# Reshaping a minibinder against an immunity protein 45 domain

The target was an immunity protein 45 domain-containing protein from Phyllobacteriaceae, possibly a single domain of it, and the binder was a 65-residue minibinder.

Target sequence: MDIPKMTWTRLDHLKDDPPLFRGSLFRYRKMASIEEVIDYMLFETHEASGLGLVRDSGYGAGNVLVFLPAEAKVPGKVVAISPEWLRHNWQNCVDSESTPDQVWVCLAGRPAPDKLPEE

Starting binder: NLGGYKDITEEVFEKVVEMGREYKRQGLTLREILPKVEQYLKDNNYSLLYLERVWDRVGKALKND

Predicted complex (target, then binder):
Amino acid sequence: MDIPKMTWTRLDHLKDDPPLFRGSLFRYRKMASIEEVIDYMLFETHEASGLGLVRDSGYGAGNVLVFLPAEAKVPGKVVAISPEWLRHNWQNCVDSESTPDQVWVCLAGRPAPDKLPEE
Amino acid sequence: NLGGYKDITEEVFEKVVEMGREYKRQGLTLREILPKVEQYLKDNNYSLLYLERVWDRVGKALKND
Repeated sequence: MDIPKMTWTRLDHLKDDPPLFRGSLFRYRKMASIEEVIDYMLFETHEASGLGLVRDSGYGAGNVLVFLPAEAKVPGKVVAISPEWLRHNWQNCVDSESTPDQVWVCLAGRPAPDKLPEE
Repeated sequence: NLGGYKDITEEVFEKVVEMGREYKRQGLTLREILPKVEQYLKDNNYSLLYLERVWDRVGKALKND
């Protein structure tokens, strides 16, 4: 029964190691949203850095927000985003109306459930 | 491009921002405006791939007015 709980760290306090892998979640109060608090999930794509942000919650779930540019990717063959790059470029590349100190990151992403709804 | 959905150009961004301003003048809140912008895109066969970006552009414009 010990499903790992979600651990949240503000983006402006996030360590640069480990890098951000697909499945990581970004939660914040978004001005231009039907819901006040929203989640974006880092997902794999064929664009640019190989990673983007897709809405993971609420009405807009499944909508792509952005494909992160090639500069966002850590060096080498690993498909992951640099936390340092993202902190410095959040406003320019993701959401000009929020700041890294307002964004909570769950590195491990959403835990896998261990039961179906009726079980 | 699944069957000819139109890309959202800068002209379309400007059009939906102006629609947002008109709705705001009519007394609608941002949360009431955003679904109407989405409906406009649907009705005119624009891609919804970047709906969140369109909404961000409208919200920013209305905040600055």

The target site combined strand residues (Tyr40, Arg55 and Leu65 to Phe67), helical Cys93 and Val94, and loops bearing Lys30 to Glu35, Tyr59, Gly60, Asn63, Val64, Asp95 and Glu97. All structures and outcomes were computed, not measured. Each step applied several swaps to the baseline, the best binder up to that point.

## Step 1

Judged against the starting baseline, Leu30Trp/Glu38Ser/Trp55Tyr diminished predicted binding. In binder helix 2, Glu38 had hydrogen-bonded to target Tyr59, while Trp55 in helix 3 had rested against target Ile34 and Tyr59. Serine may have been too short to keep that bond, but the variant could not be placed reliably and was dropped.

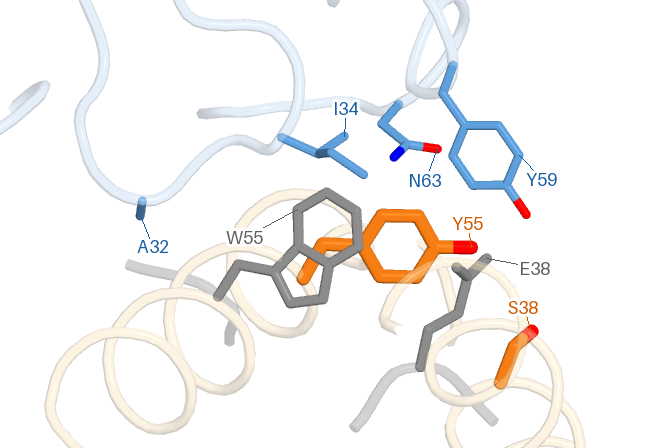
Trp55Tyr and Glu38Ser near target Ile34 and Tyr59, with old side chains gray, new ones orange and target residues blue. These views use one predicted model apiece and draw its polar contacts as dashes; the text goes by what most predictions agree on, which may be fewer bonds.

## Step 2

Following Leu48Tyr/Asp56Arg/Lys63Gln, the target was predicted to be bound far worse than by the baseline. Binder Asp56 and Lys63, both in helix 3, had formed salt bridges with target Lys30 and Glu97, respectively. No dependable complex emerged, plausibly because one charge was reversed and the other erased.

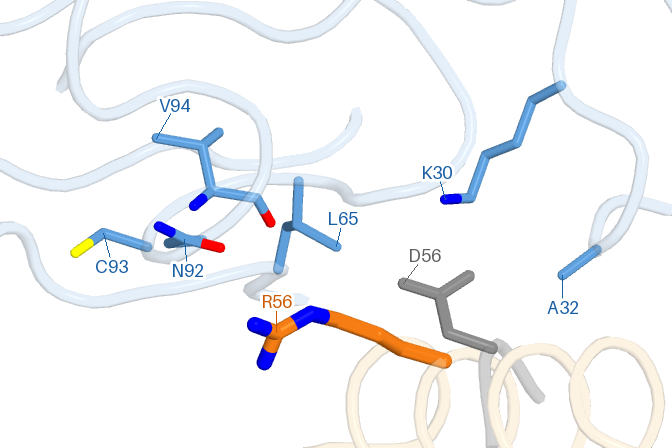
Asp56Arg near target Lys30, Ala32 and Val94.

## Step 3

Given Glu38Tyr/Glu52Trp/Asp56Gln/Lys60Met, the variant was expected to fall far short of the baseline in binding. Binder Glu52, early in helix 3, had paired with target Lys30 and Arg55 and hydrogen-bonded to target Tyr40. The new arrangement was uncertain, but bulky tryptophan and neutral glutamine probably left this basic patch without partners.

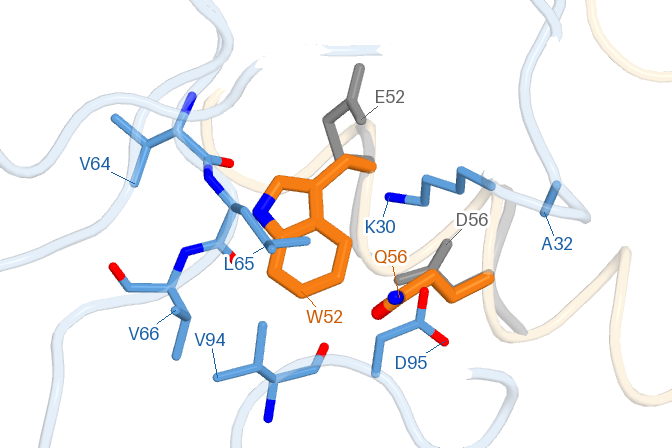
Glu52Trp and Asp56Gln, overlaid on the earlier design's pose, near target Lys30, Leu65 and Asp95.

## Step 4

Compared with the baseline, Glu38Leu/Tyr50Gln/Glu52Val greatly diminished predicted binding. The binder gave up two interface carboxylates and the loop ring at position 50 that had leaned on target Phe67. Either kind of loss could have mattered, and the variant found no trustworthy placement.

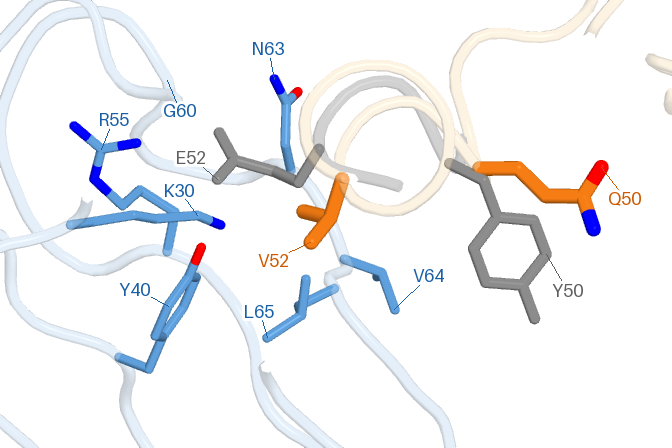
Glu52Val and Tyr50Gln, overlaid on the earlier design's pose, near target Lys30, Arg55 and Val64.

## Step 5

After Arg31Lys/Tyr50Arg/Lys60Arg/Lys63Phe, the target was predicted to be bound about as well as by the baseline, which was retained. Binder Lys31 still touched target Ile34 but lacked arginine's hydrogen bond to its backbone, and binder Arg50 had no lasting partner. Binder Phe63 stayed against target Met31, while binder Arg60 took over the salt bridge to target Glu97 and hydrogen-bonded to target Ser96. Gains and losses apparently cancelled.

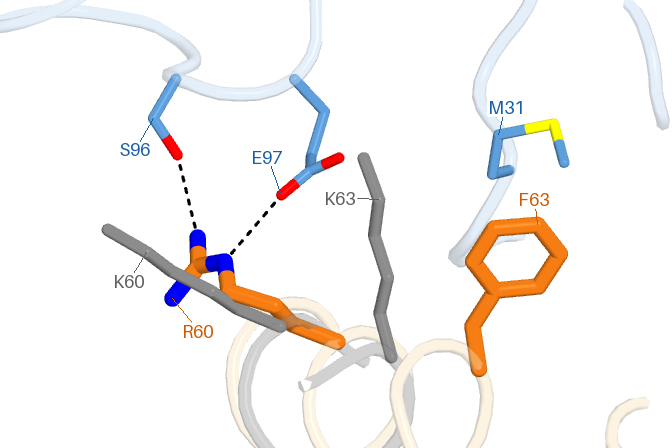
Lys60Arg and Lys63Phe near target Met31, Ser96 and Glu97.

## Step 6

With Tyr50Phe/Trp55Asp/Lys63Arg, the variant was expected to surpass the baseline in binding, and it became the new baseline. Binder Tyr50 had met only target Phe67, whereas Phe50 lay along target Val64, Leu65, Val66 and Phe67. Shedding the hydroxyl probably let the ring settle on this nonpolar stretch, although that swap was not tested alone.

Binder Asp55 gave up tryptophan's packing against target Ile34 and Tyr59, but binder Leu30 and Leu34 now met that isoleucine. Binder Arg63 kept the bridge to target Glu97, binder Arg31 gained one to target Glu35, and binder Glu52 lost its bridge to target Lys30.

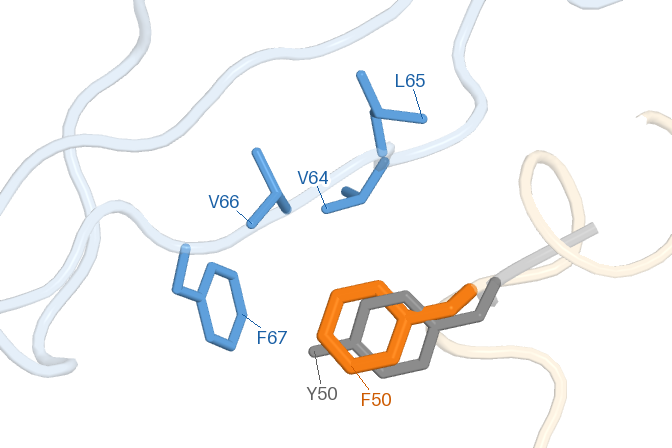
Tyr50Phe beside target Val64, Leu65, Val66 and Phe67.

## Step 7

Against the new baseline, Glu52Gln/Arg63Glu weakened predicted binding. Binder Glu52 had paired with target Arg55, and binder Arg63 with target Glu97. Glutamine lacks the charge for the first pairing, and glutamate would tend to repel the second partner. This explanation remained an inference, since the variant's position was unresolved.

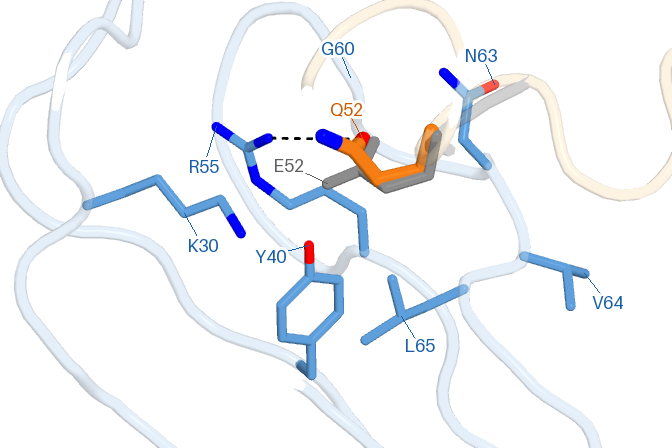
Glu52Gln near target Lys30, Tyr40 and Arg55.

## Step 8

Following Glu38Asp/Arg63Ala, the target was predicted to be bound about as well as by the baseline, and neither swap was kept. Binder Asp38 preserved the hydrogen bond to target Tyr59. Binder Ala63 lost the bridge to target Glu97 and only grazed target Ala32. That bridge therefore seemed dispensable here, though new contacts, such as binder Leu51 against target Asn63, may have compensated.

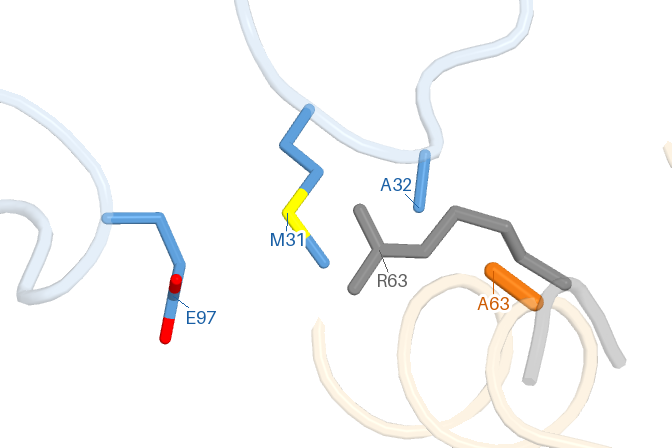
Arg63Ala near target Met31, Ala32 and Glu97.

## Step 9

Given Phe13His/Leu62Val, the variant was expected to bind better than the baseline, and both swaps were carried forward. Neither position, in binder helices 1 and 3 respectively, held a persistent target contact before or after. Elsewhere, binder Glu52 regained its bridge to target Lys30, and binder Leu51 met target Asn63. The helices may have shifted subtly, but contacts at the swapped positions did not explain the gain.

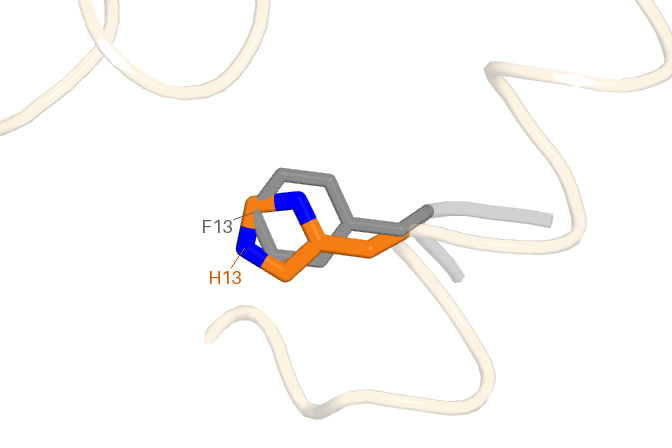
Phe13His, with no target residue near enough to be drawn.

## Step 10

Relative to that baseline, Pro35Tyr/Phe50Tyr/Gly59Ala/Val62Leu sharply reduced predicted binding. Binder Tyr35 made a backbone hydrogen bond to target Tyr59, and binder Ala59 settled against target Ala32. Binder Tyr50, however, lost phenylalanine's hold on target Val64 through Phe67. The hydroxyl was a plausible cause, although the reversal at binder position 62 could also have contributed.

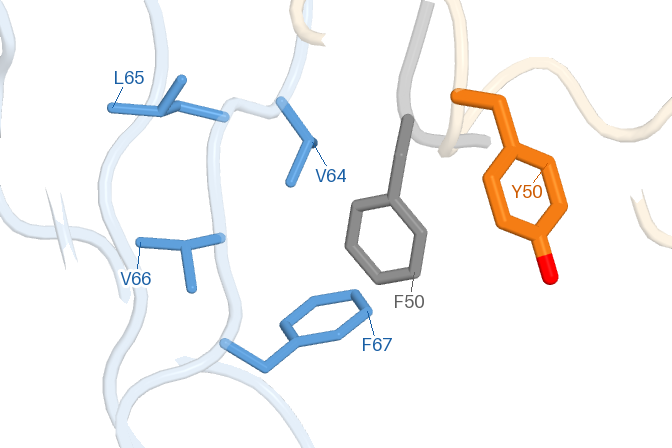
Phe50Tyr beside target Val64, Leu65, Val66 and Phe67.

## Step 11

After Glu38Arg/Glu52Gln/Arg53Ala/Gly59Tyr, the target was predicted to be bound far more weakly than by the baseline. Binder Arg53 in helix 3 had hydrogen-bonded to the backbone of target Leu65, Cys93 and Val94, which alanine's methyl group cannot do. Neutralizing binder Glu52 probably compounded the loss, and no credible binding geometry was found.

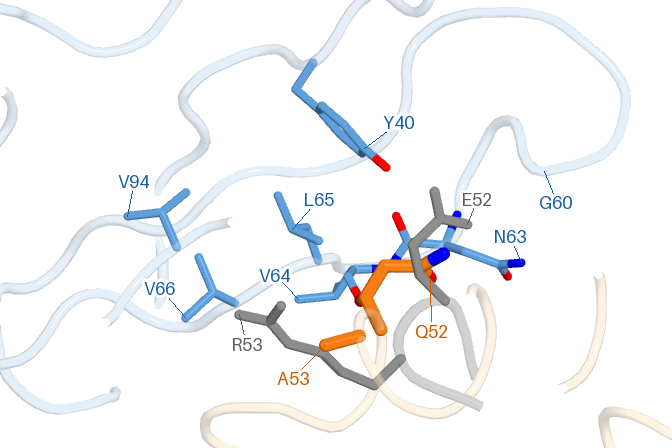
Glu52Gln and Arg53Ala near target Tyr40, Leu65 and Val94.

## Step 12

With Asp43Ser/Phe50Tyr/Lys60Arg/Arg63Lys, the variant was expected to fall far below the baseline in binding. Binder Asp43 had made no stable target contact, and the swaps at 60 and 63 conserved positive charge near target Glu97. Adding a hydroxyl to the well-packed binder Phe50 was again suspect, but the complex was too uncertain to show a cause.

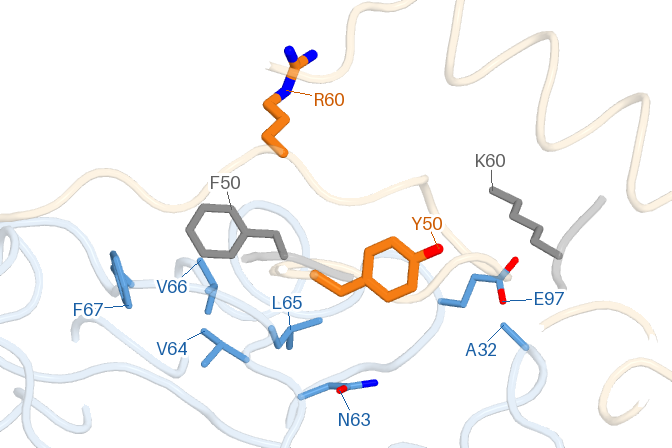
Phe50Tyr and Lys60Arg, overlaid on the earlier design's pose, near target Val64, Phe67 and Glu97.

## Step 13

Judged against the baseline, Phe50Tyr/Lys60Arg/Val62Leu/Arg63Lys diminished predicted binding. Binder Tyr50 retained target Leu65 and Phe67 but released Val64 and Val66, and binder Arg53 lost its bond to target Cys93. Binder Arg60 bridged to target Glu97, while binder Lys63 bonded to the backbone of target Met31 and Ser33. These polar gains apparently did not repay the losses.

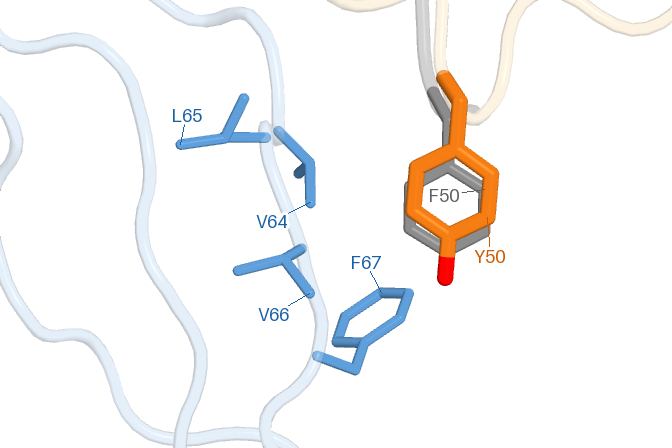
Phe50Tyr alongside target Val64 through Phe67.

## Step 14

Following Leu30Arg/Leu49Val/Arg63Thr, the target was predicted to be bound far worse than by the baseline. Binder Leu30 had rested on target Ile34, and binder Leu49, in the loop, on target Phe67. Charging one leucine and shortening the other may have spoiled both nonpolar contacts, while threonine could not form a salt bridge with target Glu97. The variant's placement remained doubtful.

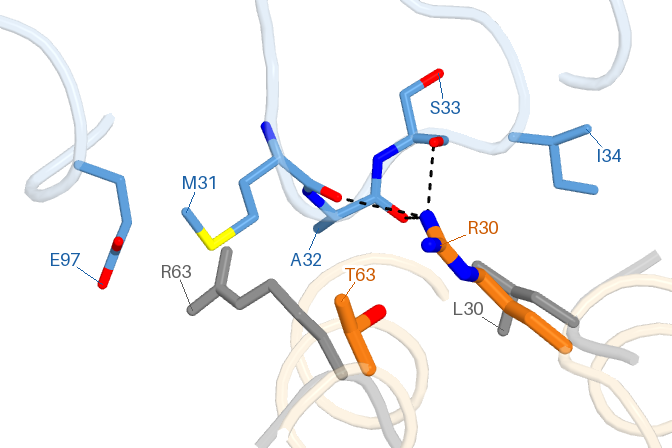
Leu30Arg and Arg63Thr near target Met31, Ile34 and Glu97.

## Step 15

Given Leu2Ile/Asp7Pro/Glu52Asp/Lys60Arg, the variant was expected to surpass the baseline in binding, and it took over that role. Binder Asp52 kept glutamate's links to target Lys30, Arg55 and Tyr40 and also nestled against target Asn63 and Val64. Both it and binder Leu51 now formed backbone-to-backbone hydrogen bonds with target Val64. The shorter acid plausibly drew the main chains together, though binder Phe50 lost contact with target Leu65 and binder Arg53 lost its hydrogen bond there.

Binder Arg60 lay against target Ala32 and Glu97 as lysine had, and binder loop positions 2 and 7 stayed out of regular contact. No swap could be credited alone.

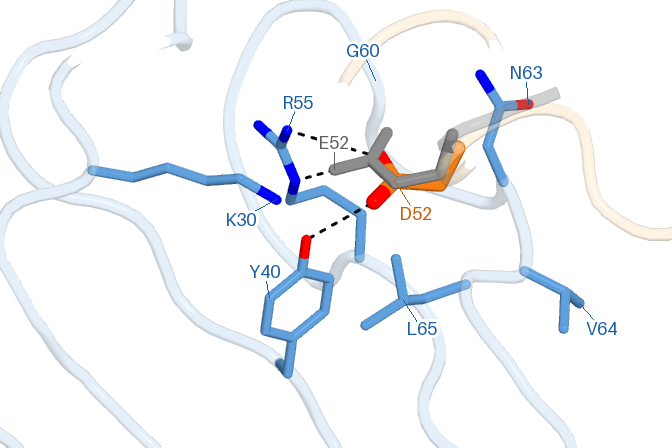
Glu52Asp among target Lys30, Tyr40, Arg55 and Val64.

## Step 16

Against this baseline, Glu38Tyr/Leu51Tyr/Arg63Tyr greatly weakened predicted binding. Binder Leu51 had sat against target Asn63, where the two backbones met, so a larger ring may have crowded the junction. The binder side chains that had engaged target Tyr59 and Glu97 were also replaced, and no reliable structure was available to distinguish these effects.

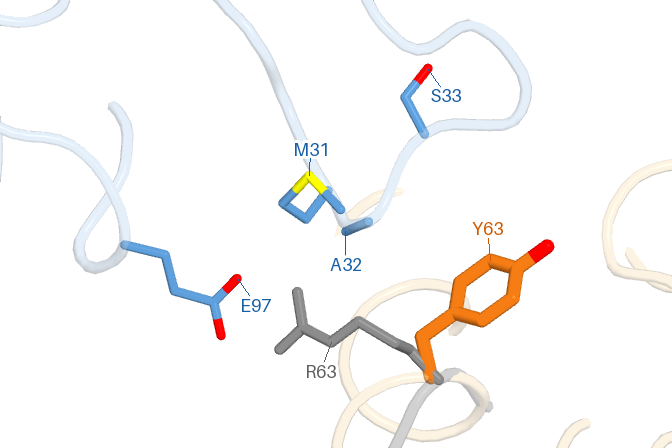
Arg63Tyr, overlaid on the earlier design's pose, near target Met31 and Glu97.

## Step 17

After Pro35Thr/Asp52Val/Arg63Lys, the target was predicted to be bound far less well than by the baseline. Binder Val52 touched target Gly60, Asn63 and Leu65 but lost the bridges to target Lys30 and Arg55 and the bond to target Tyr40. The backbone pairing with target Val64 vanished too. New hydrogen bonds from binder Thr35 to target Tyr59, and from binder Lys63 to target Met31 and Ser33, seemed a poor exchange for that network.

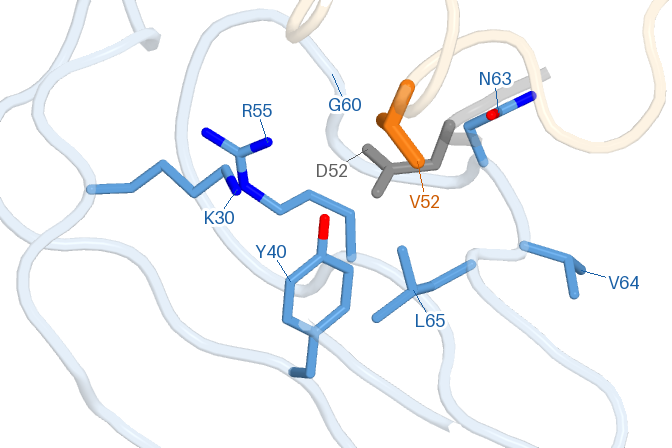
Asp52Val among target Lys30, Tyr40, Arg55 and Asn63.

## Step 18

With Pro35Ile/Phe50Met/Asp52Met/Arg53Leu, the variant was expected to fall far short of the baseline in binding. The binder lost its ring at position 50, the acid that had paired with target Lys30 and Arg55, and the arginine that had bonded to target Cys93 and Val94. It could not be positioned with confidence, probably because nonpolar side chains left those polar partners unsatisfied.

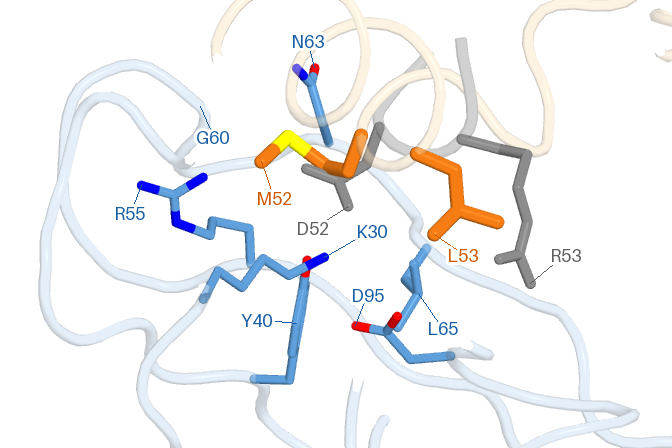
Asp52Met and Arg53Leu near target Lys30, Tyr40, Arg55 and Leu65.

## Step 19

Compared with the baseline, Leu49Ile/Phe50Ile/Asp56His greatly diminished predicted binding. Binder Leu49 and Phe50 had both met target Phe67, and binder Asp56 had bridged to target Lys30 despite lying near acidic target Asp95. Beta-branched isoleucines may have fitted the loop poorly, and histidine could not replace that bridge. The new contacts could not be established.

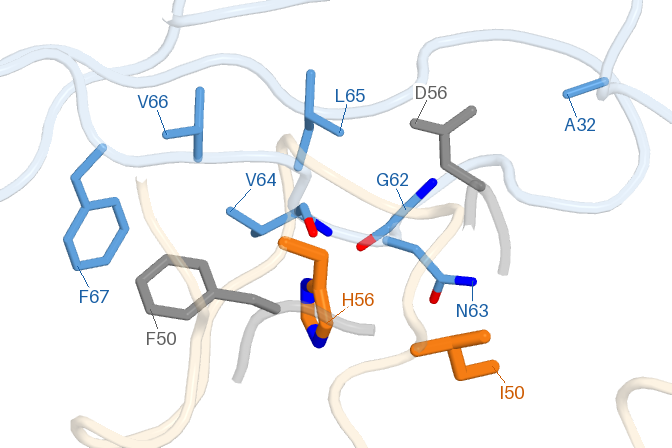
Asp56His and Phe50Ile, overlaid on the earlier design's pose, near target Ala32, Val64 and Phe67.

## The resulting design

The best design arose in step 15, included the swaps from steps 6 and 9, and was predicted to bind far better than the start. It carried Leu2Ile/Asp7Pro/Phe13His/Tyr50Phe/Glu52Asp/Trp55Asp/Lys60Arg/Leu62Val/Lys63Arg, and its interface was modelled with confidence.

Final binder: NIGGYKPITEEVHEKVVEMGREYKRQGLTLREILPKVEQYLKDNNYSLLFLDRVDDRVGRAVRND

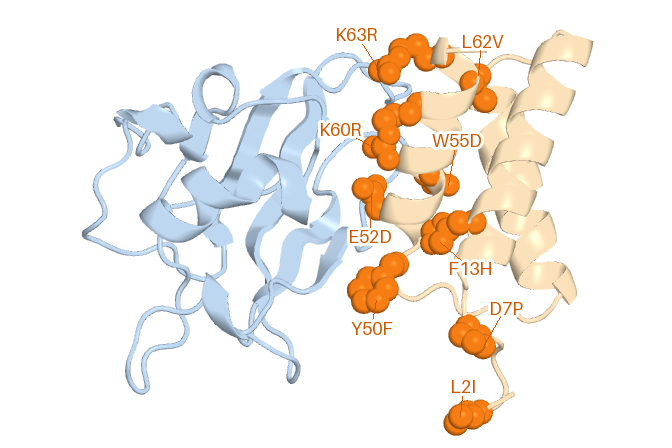
The whole final complex, with the target pale blue, the binder pale orange and side chains that differ from the start as orange spheres.

## What this target wants from a binder

Because swaps always came in groups, the preferences at single positions were inferred. The predictions favored an interface centered on binder positions 49 to 53. Leu49 and Phe50 covered the nonpolar surface around target Phe67, and Leu51 paired its backbone with target Val64. Position 52 favored an acid, aspartate in the best design, facing target Lys30, Tyr40 and Arg55. Binder Arg53 supplied hydrogen bonds to the backbone of target Cys93 and Val94.

Around this center, the favored binder set Leu30 and Leu34 against target Ile34, Arg31 against target Glu35, Pro35 and an acid at 38 against target Tyr59, and Asp56 against target Lys30. Basic residues at binder positions 60 and 63 suited target Glu97, although 63 tolerated alanine or phenylalanine in some combinations.

The predictions disfavored variants that neutralized binder position 52, removed the acid at 38 or 56, replaced Arg53, or exchanged Phe50 for tyrosine or an aliphatic side chain. Extra hydrogen bonds at the rim did not rescue predicted binding when the central packing or charge pairing was lost.